# An antibody Fv against a Streptomyces DUF5133 protein

The binder covers a helical surface of a DUF5133 domain-containing protein from Streptomyces, where charged side chains lie among aromatic and small polar ones. All structures and effects on binding described here come from computer prediction, not from laboratory measurement.

The target, possibly one domain of the protein: MLLPDKPQVAFLLERYRAWERLMLANPSNGTVRGRFEDTAYTLCVLMGRRSAREAALAAEHYLGTRKSPCTVSDPLG

The starting Fv: VH: QVQLQQSGPRLVRPSQTLSLTCAISGDSITTRGIHWNWIRQSPSRGLEWLGYTGYGSSFYNDYAVSVKSRITVNPDTSRNQFTLQLNSVTPEDTALYYCARGDNPEGFDYWGQGTLVTVSS VL: QSALTQPASVSGSPGQSITISCTGTSSDIGRGNSVSWYQQHPDKAPKVLLYYVSSRPSGVSSRFSGSKSGNTASLTISGLQAEDQADYHCSSEDSSGRYVFGGGTKLTVL

Predicted complex (target, then binder):
Amino acid sequence: MLLPDKPQVAFLLERYRAWERLMLANPSNGTVRGRFEDTAYTLCVLMGRRSAREAALAAEHYLGTRKSPCTVSDPLG
Amino acid sequence: QVQLQQSGPRLVRPSQTLSLTCAISGDSITTRGIHWNWIRQSPSRGLEWLGYTGYGSSFYNDYAVSVKSRITVNPDTSRNQFTLQLNSVTPEDTALYYCARGDNPEGFDYWGQGTLVTVSS
Amino acid sequence: QSALTQPASVSGSPGQSITISCTGTSSDIGRGNSVSWYQQHPDKAPKVLLYYVSSRPSGVSSRFSGSKSGNTASLTISGLQAEDQADYHCSSEDSSGRYVFGGGTKLTVL
């Protein structure tokens, strides 16, 4: 089984987090929400997870980050 | 088998709105992970991405900065198609216009046949 | 002016290998950006040759290969054939999720 390319995982995780911040700051903006959902979906496909929260956690673990995320919400569910 | 069929006028006068339609068969405009794009080509600029519509919990768009103030890409789920509307055209908008499916991660994997649009008096 | 820089033209003889470069910045090429390559014959729509730098779609010859180093992606065509004479375009998804293209490269097979 081929592992995902680490630079690609890092790039997509960073983009996901950037749009997550914009989404949280602009919750009624449909374009921001759509762009966030697009990044979330791409990260899910790359990491083989069903939810963006799980995909982001998997990406952080794969990259070797030591952060223990305590996220309580995922706008995409 | 995904196919993209374009339609629309070939001649548009300056200051008018350019409108083109792309009909999709073999896929759905609501497919997740897909961007439905407009791309144009001219001798002076080469290929130029203009914008897309994509679907998540609702439709969303993104547009190239160079045309953002003049462009709209509209989906139509009942006809499984999407349109380009480019306002206030000038002769610099003369180009061969393509619609294309962007499959992340596979790039622009299906293209329409192209429509040469001339902007002239 | 194109966001990505390609040589305007390259040439080669049948059987040779050639490489076409596509240079950008860290925001459009140099990070984990998706890079794709397209072949375009006269009067035809572009056809995807490579995506994610080096992945080939089904039906694309293994003579086409891709790589990336720093801010430069490369398309290599081995065993040049007459039908390879075409225009070649690179594209990437930049850090904002927008798409950009190179200026295109005309390949002549002599």
């Amino acid at each position: 089984m081929l592992l995902p390319d680490k630079p690609q995982v890092a790039f997509l995780l960073e983009r996901y987090r950037a749009w997550e911040r914009l989404m949280l700051a602009n919750p009624s903006n449909g374009t921001v929400r759509g762009r966030f959902e697009d990044t979330a979906y791409t990260l899910c496909v790359l990491m083989g997870r069903r939810s963006a929260r799980e995909a982001a956690l998997a990406a952080e673990h794969y990259l070797g980050t030591r952060k223990s995320p305590c996220t309580v919400s995922d706008p995409l569910g | 088998q995904v196919q993209l069929q374009q339609s629309g006028p070939r001649l548009v006068r300056p200051s008018q709105t350019l409108s083109l339609t792309c009909a999709i068969s073999g896929d759905s405009i609501t497919t997740r992970g897909i961007h439905w794009n407009w791309i144009r080509q001219s001798p002076s600029r080469g290929l130029e991405w203009l914008g897309y519509t994509g679907y998540g919990s609702s439709f969303y768009n993104d547009y190239a900065v160079s045309v953002k103030s003049r462009i709209t890409v509209n989906p139509d789920t009942s006809r499984n198609q999407f349109t380009l509307q480019l306002n206030s055209v000038t002769p610099e908008d003369t180009a061969l216009y393509y619609c294309a499916r962007g499959d992340n991660p596979e790039g622009f994997d299906y293209w329409g046949q192209g429509t040469l649009v001339t902007v002239s008096s | 002016q194109s966001a990505l820089t390609q040589p305007a033209s390259v040439s080669g003889s049948p059987g040779q290998s050639i490489t076409i470069s596509c240079t950008g910045t860290s925001s459009d090429i140099g990070r984990g950006n998706s890079v794709s390559w397209y072949q375009q014959h006269p009067d035809k729509a572009p056809k995807v040759l490579l995506y994610y730098v080096s992945s080939r779609p089904s039906g694309v010859s293994s003579r086409f290969s891709g790589s990336k180093s720093g801010n430069t992606a490369s398309l290599t065509i081995s065993g040049l054939q007459a039908e390879d004479q075409a225009d070649y375009h690179c594209s990437s998804e930049d850090s904002s999720g927008r798409y950009v293209f190179g200026g295109g490269t005309k390949l002549t097979v002599l």

Numbering is sequential along each chain and follows no antibody scheme. Binder residues are marked VH or VL, and unmarked residues are the target's. Each round alters the reference, the best design so far.

## CDR-L1 and the VH loops beside E37 and D38

Round 1. VL R31 grazes F11 and E14, and VL G32 grazes P7, Q8 and F11. What follows from R to G at position 31 with G to S at position 32?

Result: Predicted binding is about the same, and the reference stays. Neither new residue keeps a lasting contact, while VL Y52 gains one with F11. The arginine seems dispensable.

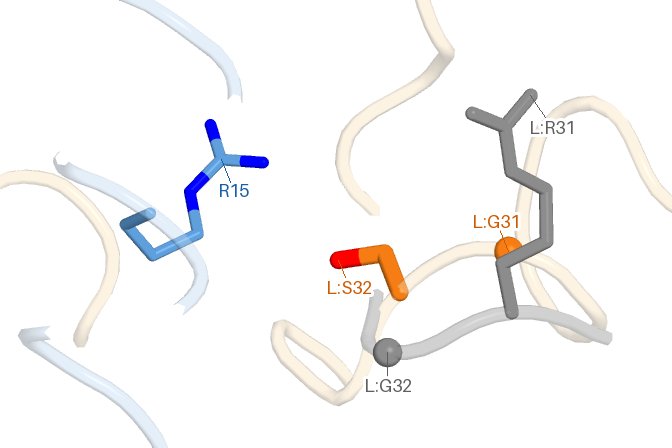
VL R31G and G32S near target R15, with old side chains gray, new ones orange and target residues blue. Each close-up shows one of several predicted models, with close polar atoms joined by dashes; the text counts only contacts that most of the models share.

Round 2. VL G32 lies lightly against P7, Q8 and F11. What does G to V at position 32 do alone?

Result: The change is expected to hurt and is dropped. No reliable placement of the binder emerges. Since serine is tolerated in round 1, branched valine may be too bulky here.

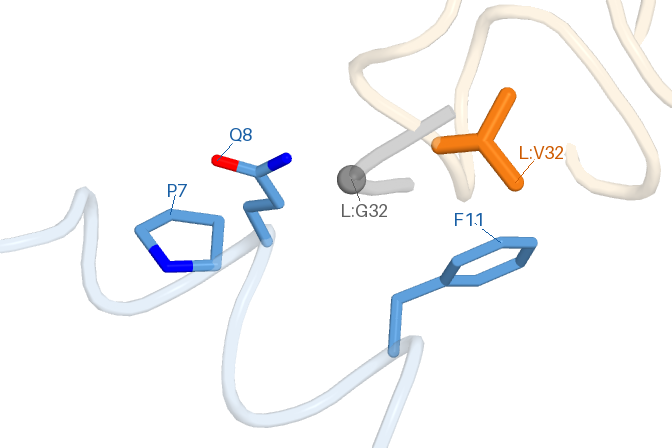
VL G32V, overlaid on the earlier pose, with target P7, Q8 and F11.

Round 3. VH S58 has no lasting target contact. How does S to T at position 58 fare?

Result: Predicted binding hardly moves, so serine stays. VL E93 now rests against R15, but the threonine finds no partner, which probably explains the indifference.

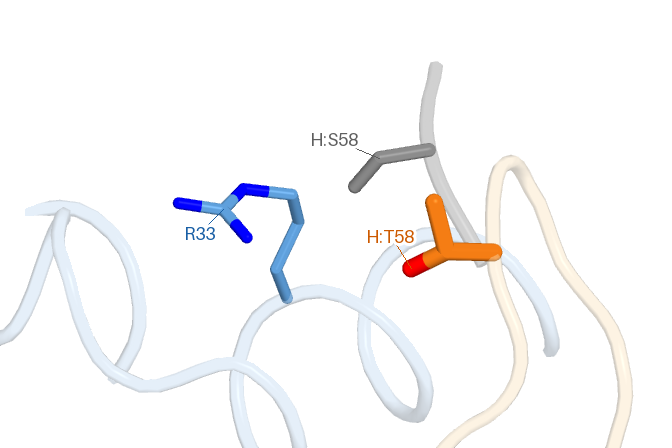
VH S58T with target R33.

Round 4. VH H35 hydrogen-bonds to D38, and VH S57 to E37 through both backbone and side chain. What about H to L at position 35 with S to G at position 57?

Result: The pair is predicted to weaken binding and is discarded. The binder's placement becomes uncertain. Losing polar side chains that face acids is a plausible cause, though neither change is tested alone.

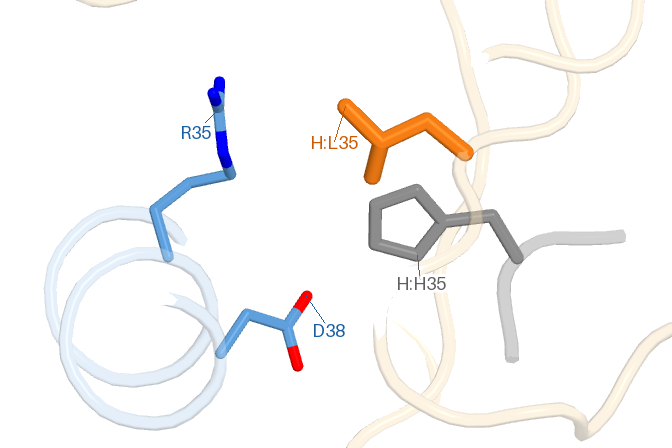
VH H35L with target R35 and D38.

## The VH loops around Y41 and T42

Round 5. Neither VH I34 nor VH P105 touches the target consistently. What comes of I to V at position 34 with P to R at position 105?

Result: This is a far better predicted binder and becomes the reference. VH R105 rests on T42, and VH V34 grazes D38. VH N104 gains a hydrogen bond to D38 and closer contact with T42, and VL Y52 meets F11, although VH Y60 loses its bond to D38. Replacing rigid proline may let CDR-H3 settle against the helix, but the credit belongs to the pair.

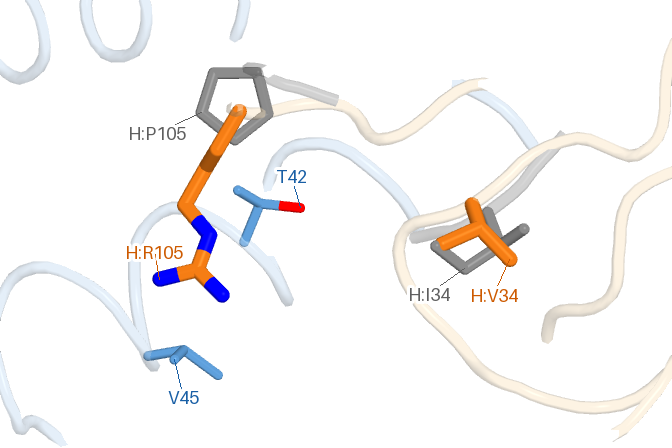
VH P105R and I34V with target T42 and V45.

Round 6. VH Y55, in CDR-H2, has no regular partner on the target. What does Y to Q at position 55 do?

Result: It is predicted to destabilize the complex, so tyrosine stays. Glutamine finds no partner either. Contacts rearrange elsewhere: VH Y60 regains its bond to D38, for example, while VH N61 loses one to T31. The contacts do not clearly explain the outcome.

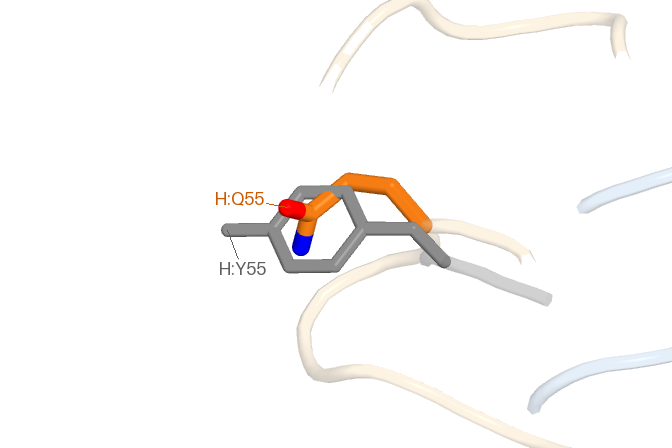
VH Y55Q, with no target residue near enough to draw.

Round 7. VH R32, in CDR-H1, lies against Y41. How does R to F at position 32 compare?

Result: The variant is a poorer predicted binder and is set aside. Phenylalanine still meets Y41, but the binder shifts. VL gains contacts with F11, E14 and R15, while VH loses some with T31, R35 and T42. Flexible arginine may reach Y41 without unseating VH.

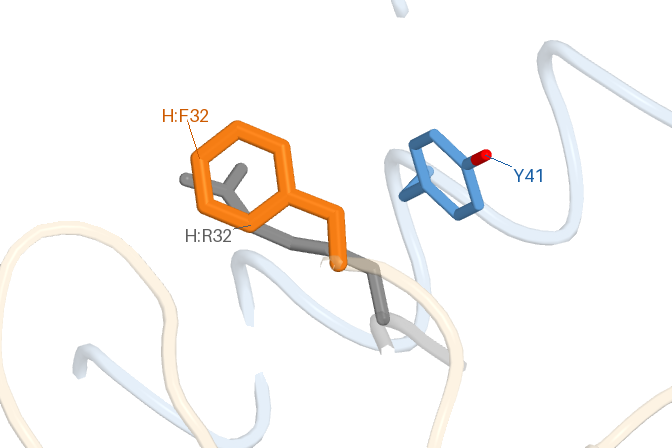
VH R32F with target Y41.

## The charged patch of R15, R35 and D38

Round 8. In CDR-L3, VL E93 forms salt bridges with R15 and R35, and VL Y99 brushes R35. What follows from E to D at position 93 with Y to L at position 99?

Result: Together they are expected to hurt, and neither is kept. VL D93 bridges only to R15, VL L99 has no lasting contact, and VL G97 loses its backbone bond to R35. Aspartate may be too short to serve both arginines, though the lost tyrosine could also matter.

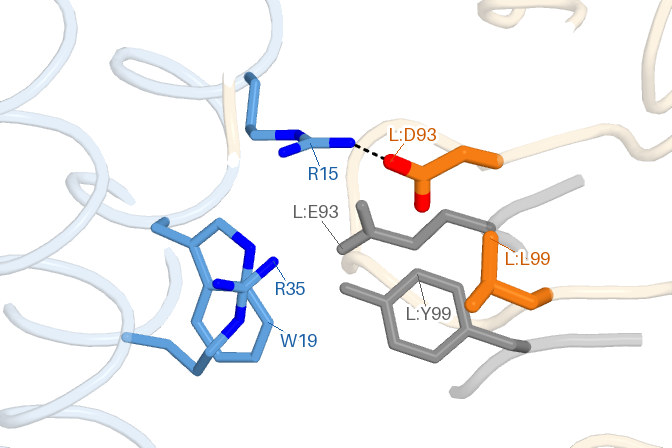
VL E93D and Y99L with target R15, W19 and R35.

Round 9. VH G33 makes a backbone hydrogen bond to D38, and VL R31 brushes E14. What about G to K at VH position 33 with R to Y at VL position 31?

Result: The pair is predicted to weaken binding greatly, and the reference stands. The binder cannot be placed with confidence. Lysine may crowd the helix where glycine fits closely, but the tyrosine's share is unknown.

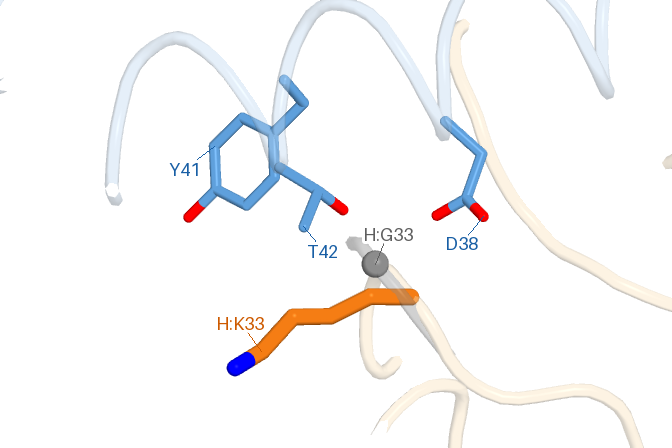
VH G33K with target D38, Y41 and T42.

Round 10. In the reference, VH H35 rests against R35. What does H to Q at position 35 do?

Result: The change is predicted to strengthen binding and enters the reference. VH Q35 hydrogen-bonds to D38. Its flexible amide probably offers the acid a better-placed donor than the histidine ring does.

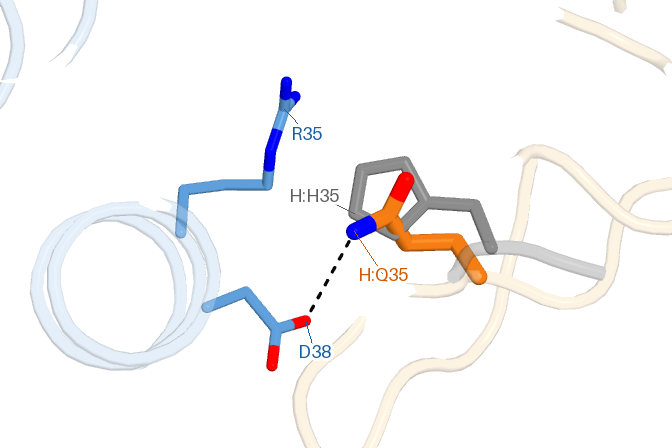
VH H35Q with target R35 and D38.

Round 11. VH G33 still bonds to D38 through the backbone. How does G to L at position 33 fare alone?

Result: This is a far poorer predicted binder, so glycine stays. Leucine presses against D38 and Y41, but the backbone bond disappears, and VH N104 and VH R105 lose hold of T42. As with lysine, a large side chain here probably props the binder away from the helix.

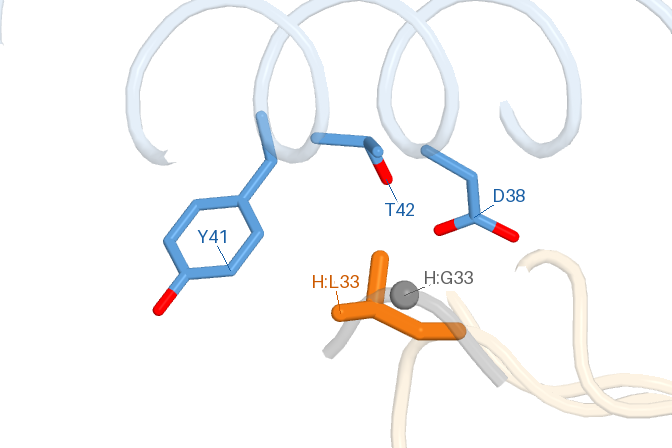
VH G33L with target D38, Y41 and T42.

Round 12. VH Y60 covers T31, G34, R35 and D38 and hydrogen-bonds to D38, while VH N61 has a backbone bond to T31. What comes of Y to F at position 60 with N to D at position 61?

Result: The changes are predicted to destabilize the complex and are dropped. The ring contacts and backbone bond survive, but phenylalanine has no hydroxyl for D38. That loss, the added negative charge, or both may be responsible.

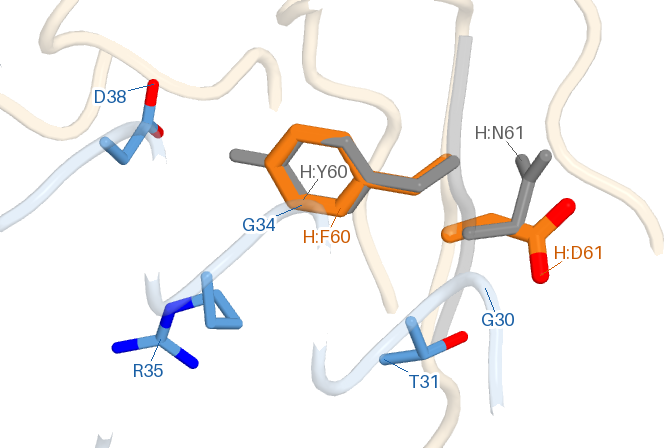
VH Y60F and N61D with target G30, T31, G34, R35 and D38.

Round 13. VH V34 grazes D38, and VH Q35 hydrogen-bonds to it. What about V to L at position 34 with Q to N at position 35?

Result: The pair is expected to hurt severely and is not kept. VH L34 still grazes D38, while VH N35 loses contact. Asparagine, one carbon shorter, probably cannot reach, and the larger leucine may also disturb the loop.

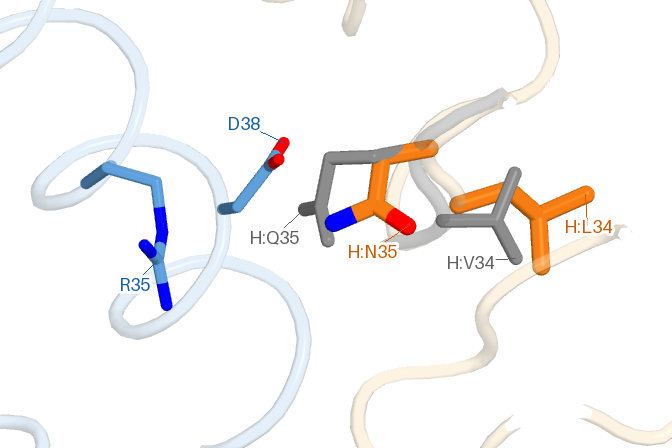
VH Q35N and V34L with target R35 and D38.

## Along CDR-H3

Round 14. VH R105 rests on T42. What does R to E at position 105 do?

Result: Reversing the charge is predicted to weaken binding, so arginine stays. Glutamate keeps T42, touches L12 and hydrogen-bonds to Q8, while VL V53 loses F11. The new contacts do not explain the decline, though an acid may be less suited to a helix bearing E37 and D38.

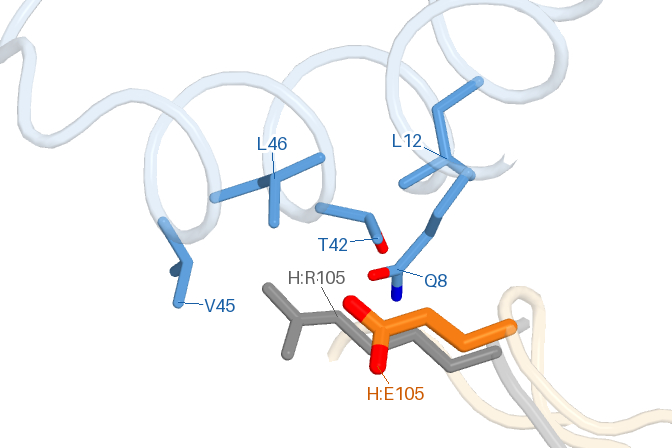
VH R105E with target Q8, L12, T42, V45 and L46.

Round 15. VH N104 sits against T42 and hydrogen-bonds to it and to the backbone of D38. How does N to G at position 104 compare?

Result: The variant is a poorer predicted binder, and asparagine is retained. Glycine holds no lasting contact, so the missing amide bonds are the likely cost.

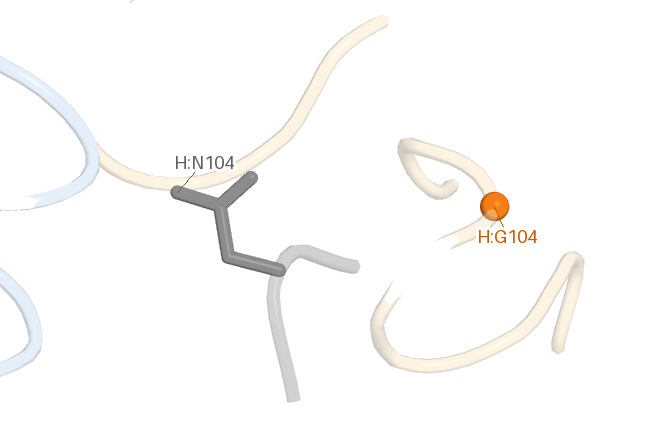
VH N104G, with no target residue near enough to draw.

Round 16. VH D109 makes no consistent target contact. What follows from D to E at position 109?

Result: Predicted binding is essentially unchanged, and the reference stays. Glutamate also lacks a partner. VH Q35 loses its bond to D38, which suggests that this bond alone may not explain glutamine's advantage.

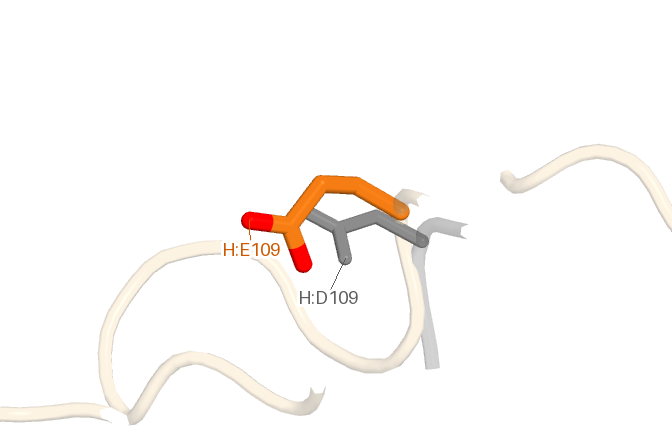
VH D109E, with no target residue near enough to draw.

## The whole interface

The best design carries three VH changes: I to V at position 34, H to Q at position 35 and P to R at position 105. It is a far better predicted binder than the start, and its modelled interface is moderately confident.

Its sequence: VH: QVQLQQSGPRLVRPSQTLSLTCAISGDSITTRGVQWNWIRQSPSRGLEWLGYTGYGSSFYNDYAVSVKSRITVNPDTSRNQFTLQLNSVTPEDTALYYCARGDNREGFDYWGQGTLVTVSS VL: QSALTQPASVSGSPGQSITISCTGTSSDIGRGNSVSWYQQHPDKAPKVLLYYVSSRPSGVSSRFSGSKSGNTASLTISGLQAEDQADYHCSSEDSSGRYVFGGGTKLTVL

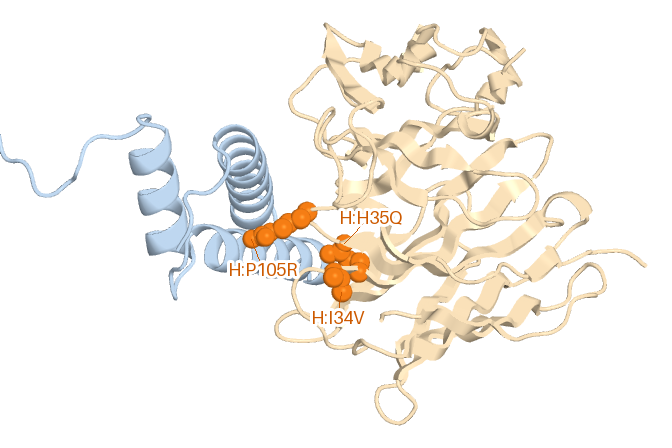
The final complex, with the target pale blue, the binder pale orange and side chains that differ from the start as orange spheres.

The predictions favor a binder that sits close to the helix running from T31 to T42 and surrounds D38 with hydrogen-bond donors. That means glycine at VH 33, glutamine at VH 35, asparagine at VH 104 and probably tyrosine at VH 60. Arginine is preferred at VH 32 against Y41 and at VH 105 against T42, the latter alongside valine at VH 34. On the VL side, glutamate at 93 spans R15 and R35, while VL Y52 and VL V53 cover F11.

They disfavor bulk at VH 33, valine at VL 32, an acid at VH 105 and glutamine in place of VH Y55. Shortening the polar side chains at VH 35 and VL 93 also looks costly, though that evidence comes from paired changes. New local contacts are not expected to help if they come at the price of the VH loops' fit against the helix.